Mutating a nanobody against a bacterial peroxiredoxin

A binder for this site has to handle charge and grease at close quarters. The patch carries several acids, a few basic residues and some hydrophobic side chains, so a basic residue can find a partner or a rival within a short distance, and a greasy one can be buried or stranded. The target is a peroxiredoxin from Micrococcaceae, one of a family of enzymes that break down peroxides. The binder is a nanobody, which reaches its target mainly through three variable loops, the CDRs.

Structures and binding effects alike are computed by a model, not measured, so whether any of these designs really binds is unknown.

Target sequence: MVTGSSLPAPAAGQHAPAFALSNQYGELIESSAMGEDAFFLVFYPFAFSAVCGSELEELQKIHSEFTAQGVRILGISVDHKFALRTYAEQIHCGFDLLADFWPHGAVAKRYGAFNLESGAATRNTFLIQGERIIDSFSSPIHQARAITRYRQALELLK
Starting nanobody: QVKLEESGGGLVQAGGSLRLSCAASERTVLEYDQAWFRQAPGAEREFVAVIKGLRGRTYYADSVKGRFTISRDNAKVTVYLQMNNLKREDTAVYFCAVGRWGTRVSEPEYIRYWGQGTQVTVSS

The two are predicted to dock like this:
Amino acid sequence: MVTGSSLPAPAAGQHAPAFALSNQYGELIESSAMGEDAFFLVFYPFAFSAVCGSELEELQKIHSEFTAQGVRILGISVDHKFALRTYAEQIHCGFDLLADFWPHGAVAKRYGAFNLESGAATRNTFLIQGERIIDSFSSPIHQARAITRYRQALELLK
Amino acid sequence: QVKLEESGGGLVQAGGSLRLSCAASERTVLEYDQAWFRQAPGAEREFVAVIKGLRGRTYYADSVKGRFTISRDNAKVTVYLQMNNLKREDTAVYFCAVGRWGTRVSEPEYIRYWGQGTQVTVSS
């Protein structure tokens, strides 16, 4: 059982909480500006941890598979945009990493993906289209989310 | 570093047509929303048209709606602006522009890369 609580995550079929956050380059990314494109919102605890790094690197390797199907990837953590810029360069991550830095973890909290004891995001992933949750999944803090689960989620967009 | 190169501008009579092209140096631009802006003498740059997202939804400024069409050829990494029924008030420098997906690319401050511009002059 996972210790450390957050608010309940929105379920499939429910409205996706809105967000407006800077990416690692300081560009404002708004959920309201995403139109009909589907995307994964991938919460992770902190930049520079080994599990986070390998997860994001694996997602980058298959990023073109997702964009070919009309789906984008957004990473999101509580790190400041300057830390995320360095992190993205270090792991060669080409997709956006969103800074849920201030108010600290506010977007993670709305998604039920914030650990109140650690002050970091959990490992929750949401597939979002049209401001609605299509699918969601998670893993324990020390375990990477499986790529096969991402592919299963993509099947729901047909 | 993405470079955007406009072509196709020139002098045209009112009621005429022109087609602008914008070739991008990097395929990474396909991950961006792609837009046209214009700037008349003494005015600020204004939004003209955008093609957004992986599905290519288009939006137009009211002043050009029904007369201008934005399109793209992903294989050539090129965006086009077909301008029909041109009017004297369409005279401006036209700029190719790209902004990251998920931003308000109709606002100049959200544009990541700008082309150098191509002059369109509409005479009577």
């Amino acid at each position: 059982m996972v210790t450390g609580s957050s608010l309940p995550a929105p379920a499939a079929g429910q409205h996706a909480p809105a967000f407006a956050l800077s990416n690692q380059y300081g560009e404002l990314i708004e959920s309201s500006a995403m139109g009909e494109d589907a995307f994964f919102l991938v919460f992770y605890p902190f930049a520079f941890s080994a599990v986070c790094g390998s997860e994001l690197e694996e997602l980058q390797k298959i990023h073109s598979e997702f964009t070919a199907q009309g789906v984008r990837i957004l990473g999101i953590s509580v790190d400041h945009k300057f830390a995320l810029r360095t992190y993205a360069e270090q792991i060669h991550c080409g997709f956006d990493l969103l800074a849920d830095f201030w108010p600290h973890g506010a977007v993670a909290k709305r998604y039920g993906a914030f650990n109140l004891e650690s002050g970091a995001a959990t490992r929750n992933t949401f597939l979002i289209q049209g401001e609605r949750i299509i699918d969601s999944f998670s893993s324990p803090i020390h375990q990477a989310r499986a790529i096969t689960r991402y592919r299963q989620a993509l099947e729901l967009l047909k | 570093q993405v470079k955007l190169e406009e072509s196709g501008g020139g002098l045209v009579q009112a009621g005429g047509s022109l087609r602008l092209s914008c070739a991008a140096s990097e395929r990474t631009v396909l991950e961006y929303d792609q837009a046209w802006f214009r700037q008349a003498p003494g005015a600020e740059r204004e939004f003209v048209a955008v093609i957004k997202g992986l599905r290519g939804r288009t939006y137009y400024a009211d002043s050009v709606k029904g007369r201008f069409t934005i399109s793209r050829d992903n294989a050539k990494v090129t965006v086009y602006l077909q301008m029909n029924n041109l009017k004297r008030e369409d005279t401006a420098v036209y700029f190719c522009a790209v902004g990251r997906w998920g931003t308000r690319v109709s606002e100049p401050e959200y544009i990541r890369y700008w082309g150098q511009g191509t002059q369109v002059t509409v005479s009577s």

Residues are numbered sequentially along each chain. On the target, the acids are Glu27, Glu30, Glu36, Asp37 and Asp96, the basic residues include Arg72, and Leu28, Phe39 and Leu74 supply grease. The starting nanobody is the first incumbent. The model cannot place it confidently on the target, so its contacts are unknown.

Mutant 1. Arg104 to Lys and Tyr110 to Trp, both in CDR3, are predicted to weaken binding, and the incumbent stays. Lys keeps the positive charge and Trp keeps an aromatic ring, so neither swap is drastic. The mutant has no reliable placement either, so the contacts offer no explanation.

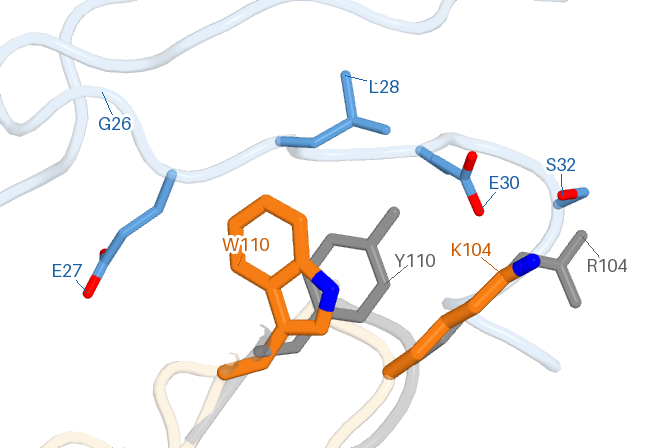
Close-up of Arg104 to Lys and Tyr110 to Trp, with the old side chains gray, the new ones orange and target residues including Glu27, Leu28 and Glu30 blue. Dashes in these pictures mark polar contacts in a single prediction; the text follows the consensus of the predictions, so the two can differ.

Mutant 2. Leu54 to Asn in CDR2 joins Arg100 to His and Trp101 to Tyr in CDR3. Predicted affinity decreases, and the incumbent is kept. The trio gives up grease, charge and aromatic surface, any of which could matter, but no confident interface shows which.

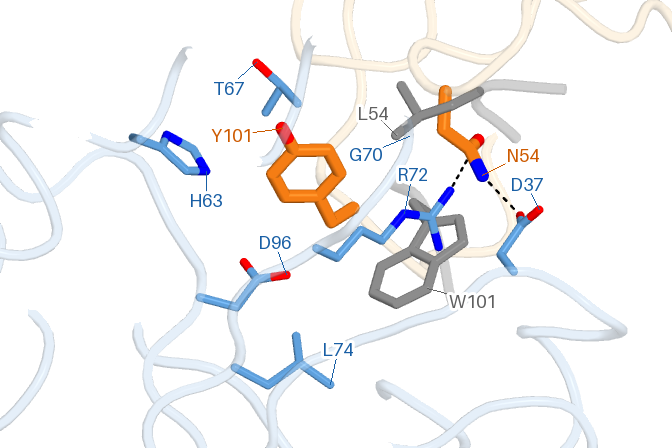
Close-up of Trp101 to Tyr and Leu54 to Asn, with target residues including Asp37, Thr67, Arg72 and Leu74.

Mutant 3. Glu31 to Arg in CDR1, Leu54 to Tyr in CDR2 and Arg104 to Gly in CDR3 are together disfavored by the calculation, so the incumbent remains. Position 31 reverses its charge, position 54 gains a bulky ring and position 104 loses its side chain. With the binding mode unresolved, the blame cannot be divided.

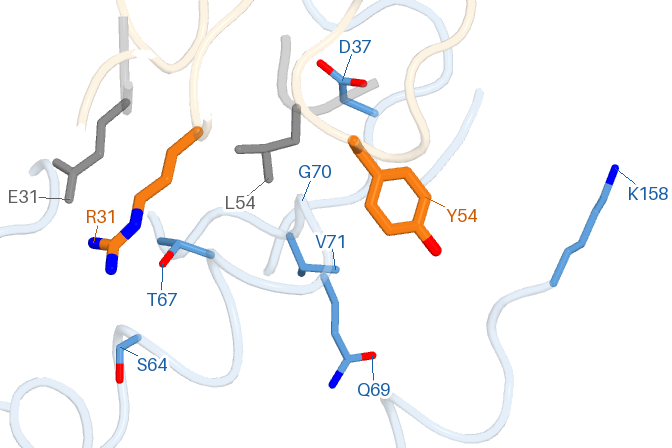
Close-up of Leu54 to Tyr and Glu31 to Arg, with target residues including Asp37, Thr67, Gln69 and Gly70.

Mutant 4. Lys52 to Leu in CDR2, with Ser106 to Asp and Glu107 to Leu in CDR3, is predicted to bind more weakly. The incumbent carries on. Losing the positive charge of Lys52 may hurt beside so acidic a patch, though the other two mutations could also contribute and no dependable contacts settle it.

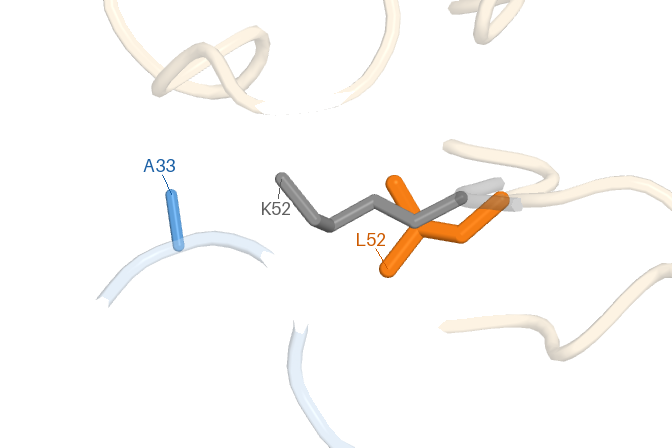
Close-up of Lys52 to Leu, with target residue Ala33.

Mutant 5. Thr103 to Leu, a single mutation in CDR3, brings a predicted loss, and the incumbent holds. The change swaps a small polar side chain for a larger greasy one. Here the effect belongs to one residue, but its surroundings are not confidently modelled before or after.

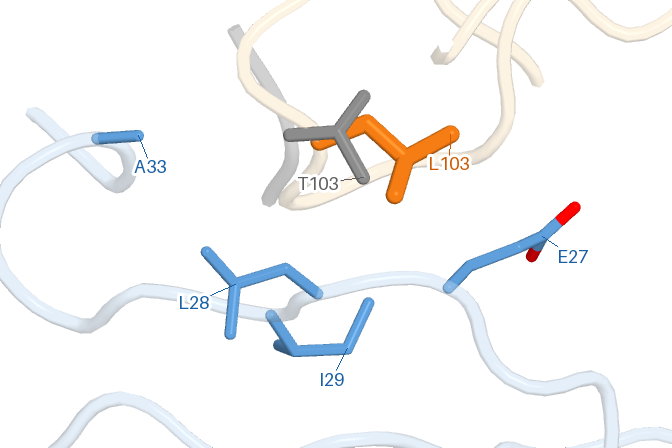
Close-up of Thr103 to Leu, with target residues Glu27, Leu28, Ile29 and Ala33.

Mutant 6. Trp101 to Leu, also alone and also in CDR3, is predicted to weaken binding. The incumbent is unchanged. Leu is greasy but smaller than Trp and has no aromatic ring, so lost aromatic surface is a plausible cause. Neither version has a trustworthy placement to confirm it.

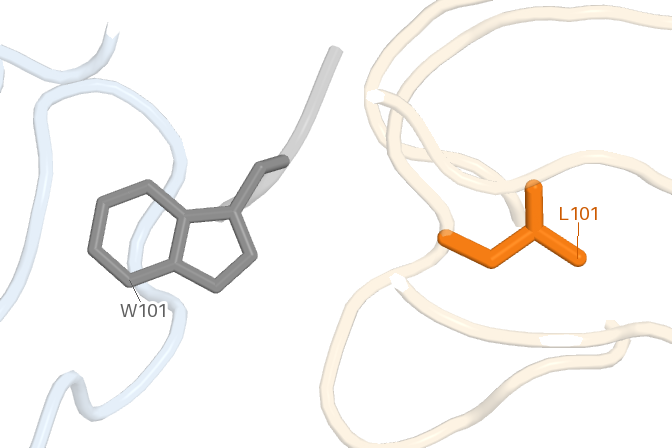
Close-up of Trp101 to Leu, with the old binder laid onto the new pose and no target residue close enough to be drawn.

Mutant 7. Gln34 to Met in CDR1 and Glu107 to Asp in CDR3 leave predicted affinity essentially unchanged, and the incumbent stays. In the mutant, neither Met34 nor Asp107 keeps a steady contact with the target. That fits a neutral result, although the incumbent's own contacts here remain unknown.

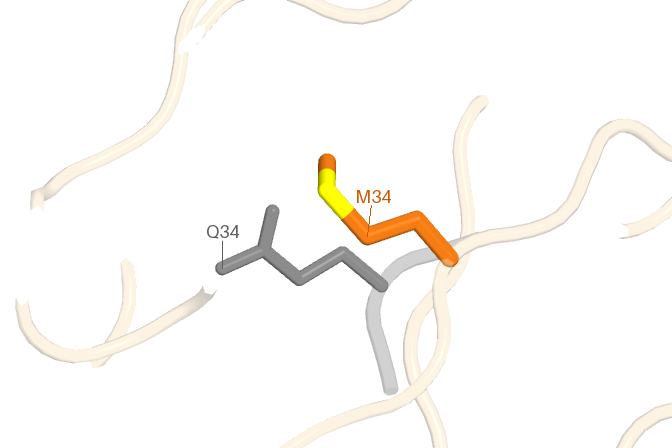
Close-up of Gln34 to Met, with no target residue close enough to be drawn.

Mutant 8. Glu31 to Trp in CDR1 and Arg100 to Pro in CDR3 are predicted to bind more weakly as a pair, so the incumbent is retained. Pro removes the charge of Arg100 and stiffens the loop, which may be costly. The unresolved interface cannot separate that from the effect of Trp31.

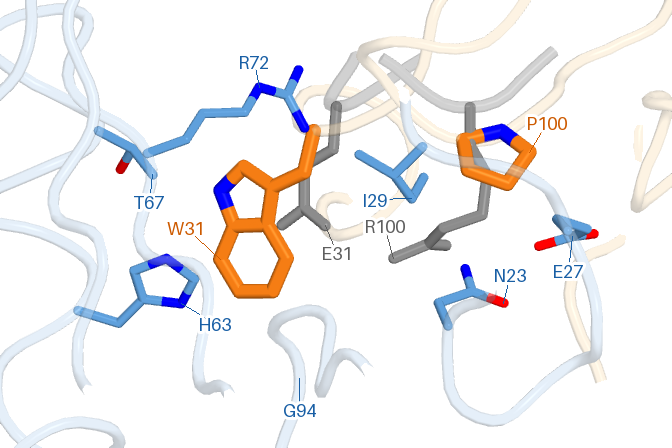
Close-up of Arg100 to Pro and Glu31 to Trp, with target residues including Glu27, Ile29, Thr67 and Arg72.

Mutant 9. Gly53 to Val and Leu54 to Ile, neighbors in CDR2, lower predicted affinity, and the incumbent keeps its place. Val53 adds a side chain where there was none, while Ile54 is as greasy as Leu and the same size. No firm contacts are available to tell the two effects apart.

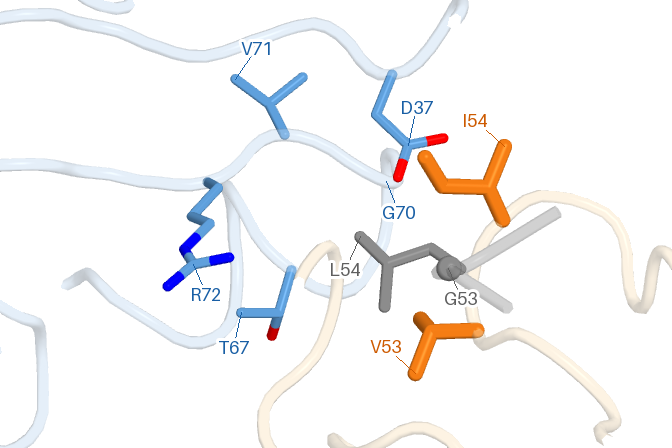
Close-up of Leu54 to Ile and Gly53 to Val, with target residues including Asp37, Thr67, Gly70 and Arg72.

Mutant 10. Gly53 to Asp in CDR2, with Arg104 to Thr and Arg112 to Lys in CDR3, is disfavored by the calculation. The incumbent survives. The set adds a negative charge and removes a positive one, a poor direction for an acidic patch, but the contacts are too uncertain to test that idea.

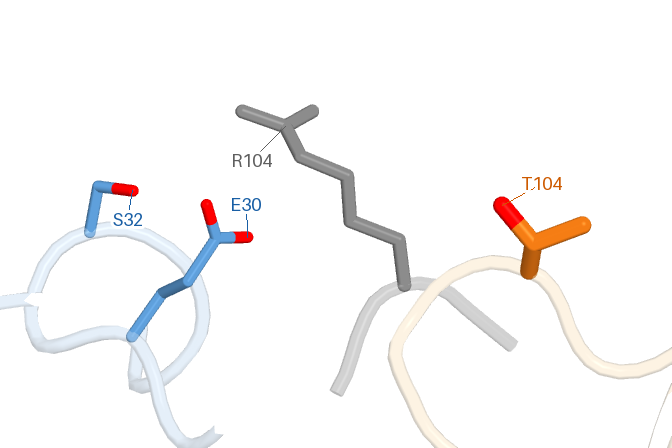
Close-up of Arg104 to Thr, with target residues Glu30 and Ser32.

Mutant 11. Arg57 to Trp in CDR2, with Gly102 to Ser and Tyr110 to Arg in CDR3, gives a predicted loss, leaving the incumbent in place. A charge and an aromatic ring in effect trade positions, and Gly102 gains a side chain. Nothing in the uncertain model isolates the damage.

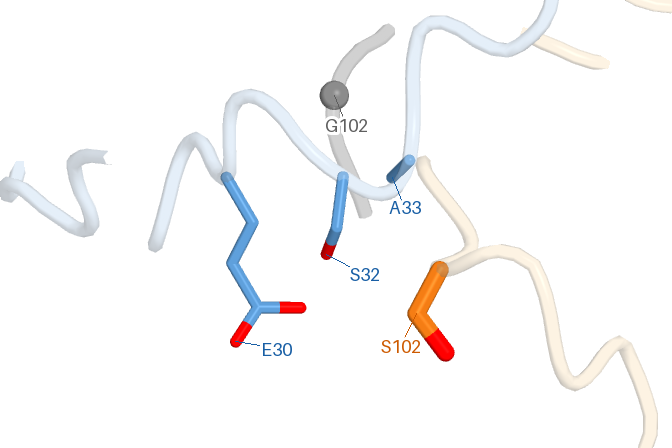
Close-up of Gly102 to Ser, with the old binder laid onto the new pose and target residues Glu30, Ser32 and Ala33.

Mutant 12. Leu54 to Ile in CDR2, this time alone, is predicted to strengthen binding by a large margin, and the mutant becomes the incumbent. Ile54 now has a confident setting: its backbone hydrogen-bonds to target Asp37, and its side chain rests against Thr67 and Gly70. Since Leu is equally greasy, branching nearer the backbone may suit this spot better, though that hardly accounts for so large a gain. Mutant 9 carried the same mutation, so its added Val53 looks costly.

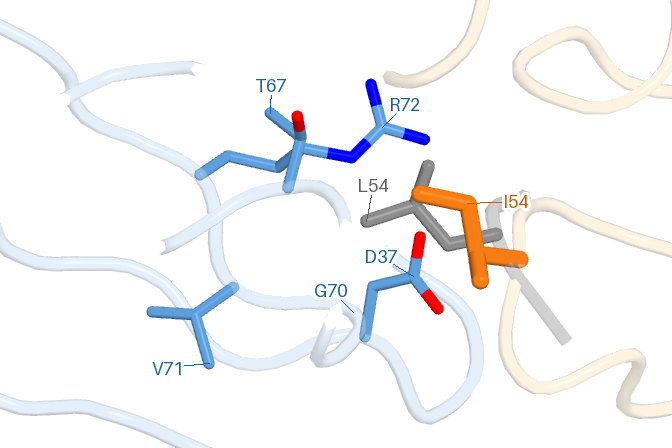
Close-up of Leu54 to Ile, with target residues Asp37, Thr67, Gly70, Val71 and Arg72.

Mutant 13. Ile54 to Pro and Arg57 to Tyr, both in CDR2, bring a large predicted loss, and the incumbent stands. Before the change, Ile54 holds its Asp37 hydrogen bond and its contacts with Thr67 and Gly70, while Arg57 lies against Glu36. Afterwards neither residue can be placed reliably. Pro has no backbone NH to offer and Tyr lacks the charge of Arg, so either could be at fault.

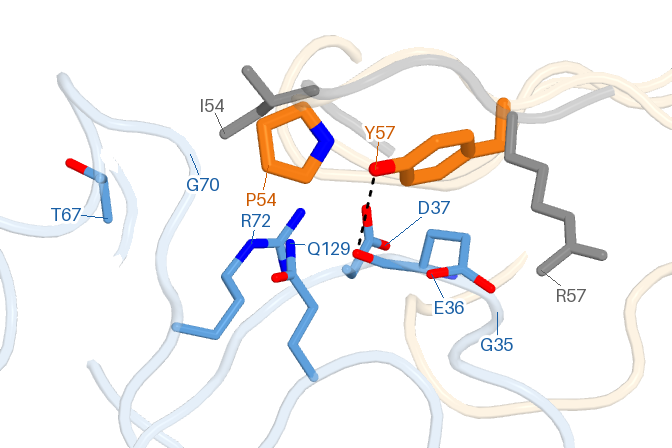
Close-up of Ile54 to Pro and Arg57 to Tyr, with target residues including Glu36, Asp37, Thr67 and Gly70.

Mutant 14. Tyr59 to Trp in CDR2 and Arg100 to Asp in CDR3 are predicted to weaken binding greatly. The incumbent remains. Tyr59 only grazes target Gly35, but Arg100 forms salt bridges with Glu27 and Asp96 and lies against Glu27. Asp100 would set a negative charge among those acids, so repulsion is the likelier cause, even though the mutant's interface is unresolved and Trp59 came along too.

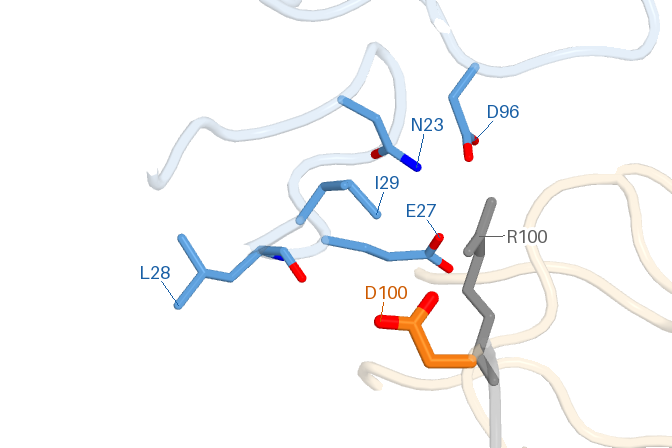
Close-up of Arg100 to Asp, with target residues including Glu27, Leu28 and Asp96.

Mutant 15. Arg55 to Ser in CDR2 and Arg104 to His in CDR3 are together favored by the calculation, and this mutant is the new incumbent. Arg55 had covered Glu36 and Asp37, bonded to Asp37 through its backbone, and reached the backbone of Gln69 and Gly70 with its side chain. Ser55 keeps just a hydrogen bond to Asp37. Arg104 gives up a salt bridge with Glu30, while His104 hydrogen-bonds to Ser32 and touches Ala33. Nearby, Arg57 gains a salt bridge with Asp37 and a hydrogen bond to the backbone of Glu36, and Lys52 shifts from Gly35 to Asp37. Ile54 loses its backbone bond to Asp37, and Trp101 its bond to the backbone of Met34. With Arg55 gone, Arg57 may have freer access to the acids.

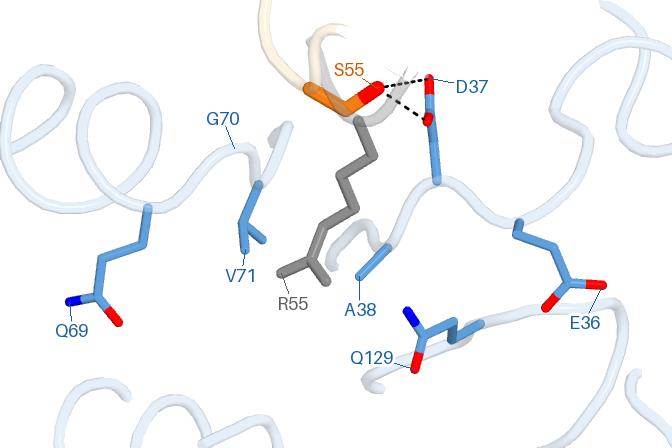
Close-up of Arg55 to Ser, with target residues including Glu36, Asp37, Gln69 and Gly70.

Mutant 16. Ser55 to Arg in CDR2, with His104 to Gln and Ser106 to Arg in CDR3, is predicted to bind far more weakly, so the incumbent holds. Ser55 had its bond to Asp37 and His104 its contacts with Ser32 and Ala33, whereas Ser106 had no steady partner. None of the three replacements is confidently placed, and the contacts do not reveal which one hurts.

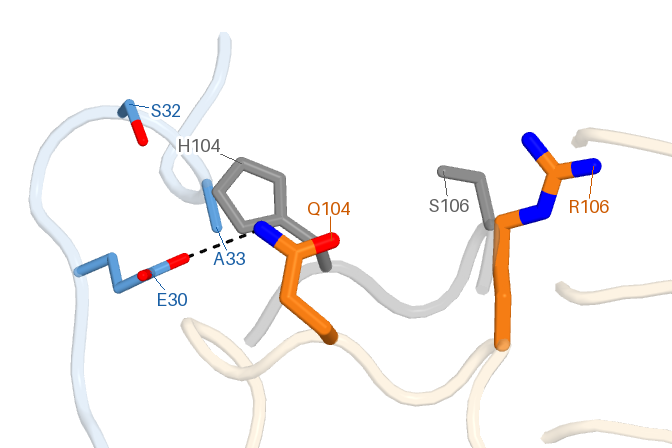
Close-up of His104 to Gln and Ser106 to Arg, with target residues Glu30, Ser32 and Ala33.

Mutant 17. Ser55 to Arg, now alone, still costs a great deal of predicted affinity, and the incumbent is kept. On paper Arg55 does more than Ser55: it covers Glu36 and Asp37, its backbone bonds to Asp37, and its side chain bonds to the backbone of Glu36. In exchange, Arg57 loses its salt bridge with Asp37 and its bond to Glu36, and Lys52 leaves Asp37. The contacts alone do not explain so large a drop.

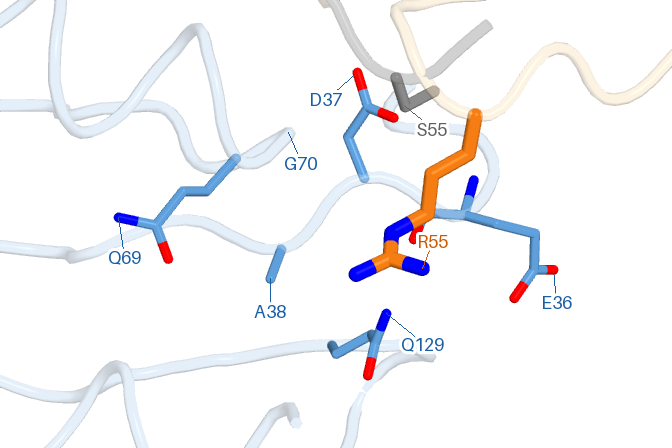
Close-up of Ser55 to Arg, with target residues including Glu36, Asp37, Gln69 and Gly70.

Mutant 18. Tyr32 to Asp in CDR1, Ser55 to Arg in CDR2 and His104 to Gln in CDR3 give a predicted gain, and the mutant takes over as the incumbent. Tyr32 had no steady contact; Asp32 lightly touches Arg72, an oppositely charged neighbor. Arg55 again covers Glu36 and Asp37, bonds to Asp37 through its backbone, and reaches the backbone of Gln69 and Gly70. Gln104 hydrogen-bonds to both Glu30 and Ser32 and touches Ala33, where His104 bonded to Ser32 alone. Ile54 recovers its backbone bond to Asp37, and Lys52 moves to Ala33 and Gly35. Arg57 loses the same bonds as in mutant 17, so that loss is evidently tolerable here. Mutant 16 shared the changes at 55 and 104, so either Asp32 helps, Arg106 hurts, or both.

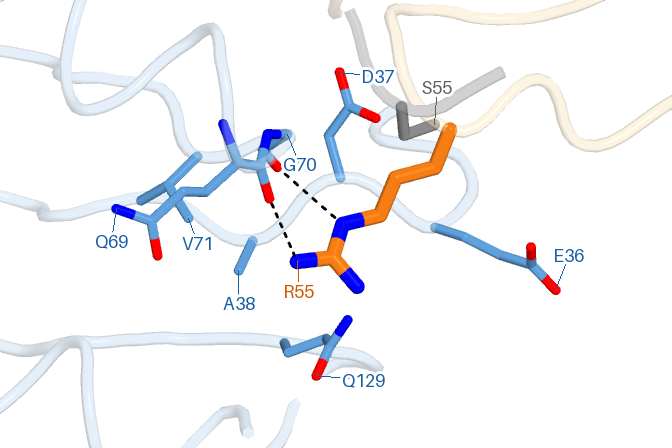
Close-up of Ser55 to Arg, with target residues including Glu36, Asp37, Gln69 and Gly70.

Mutant 18 is the overall best, with a large predicted gain over the start and a confident modelled interface. It differs from the starting nanobody by Tyr32 to Asp, Leu54 to Ile and Arg104 to Gln; position 55 is Arg again.

Final nanobody: QVKLEESGGGLVQAGGSLRLSCAASERTVLEDDQAWFRQAPGAEREFVAVIKGIRGRTYYADSVKGRFTISRDNAKVTVYLQMNNLKREDTAVYFCAVGRWGTQVSEPEYIRYWGQGTQVTVSS

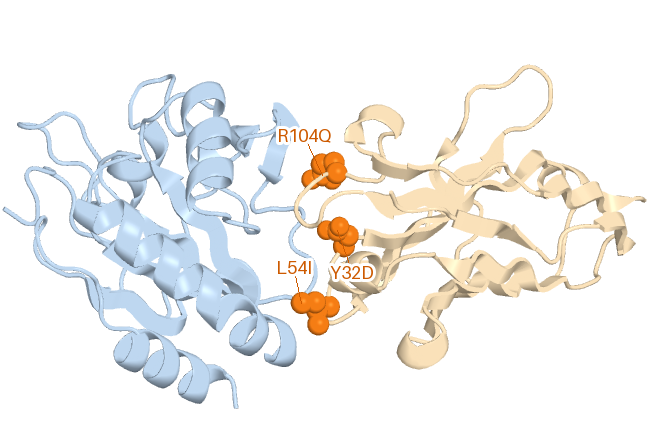
The whole final complex, with the target pale blue, the binder pale orange and the side chains that differ from the start shown as orange spheres.

What this target wants from a binder

The predictions favor a compact, branched, greasy residue at position 54. Ile sits against Thr67, Gly70 and Arg72 while its backbone bonds to Asp37. Leu is predicted to be much weaker, and Asn, Tyr and Pro appear only in losing combinations. Gly53 beside it is best left bare: Val seems costly, and Asp fell in mixed company.

Position 101 wants a large aromatic. Trp lies among Met34, Asp37, Phe39, Arg72 and Leu74, and Leu alone lowers predicted affinity. Position 100 appears to want Arg, which pairs with Asp96 and lies against Glu27; His, Pro and Asp all lost, though never alone. Arg112 also pairs with Glu27, Arg57 lies against Glu36, and Tyr110 covers Leu28. Replacements at these three positions lost too, always in combination.

At position 104, a polar side chain that can reach both Glu30 and Ser32 looks best. Gln does so in the final design, but its benefit is never isolated. Position 55 depends on its surroundings: Ser is strongly preferred over Arg beside His104, yet Arg belongs to the best design beside Gln104 and Asp32.

The things to avoid are negative charge near Glu27 and Asp96, a greasy Leu at position 103, and the assumption that more contacts mean tighter predicted binding. Mutant 17 adds contacts at the mutated residue and still falls far behind.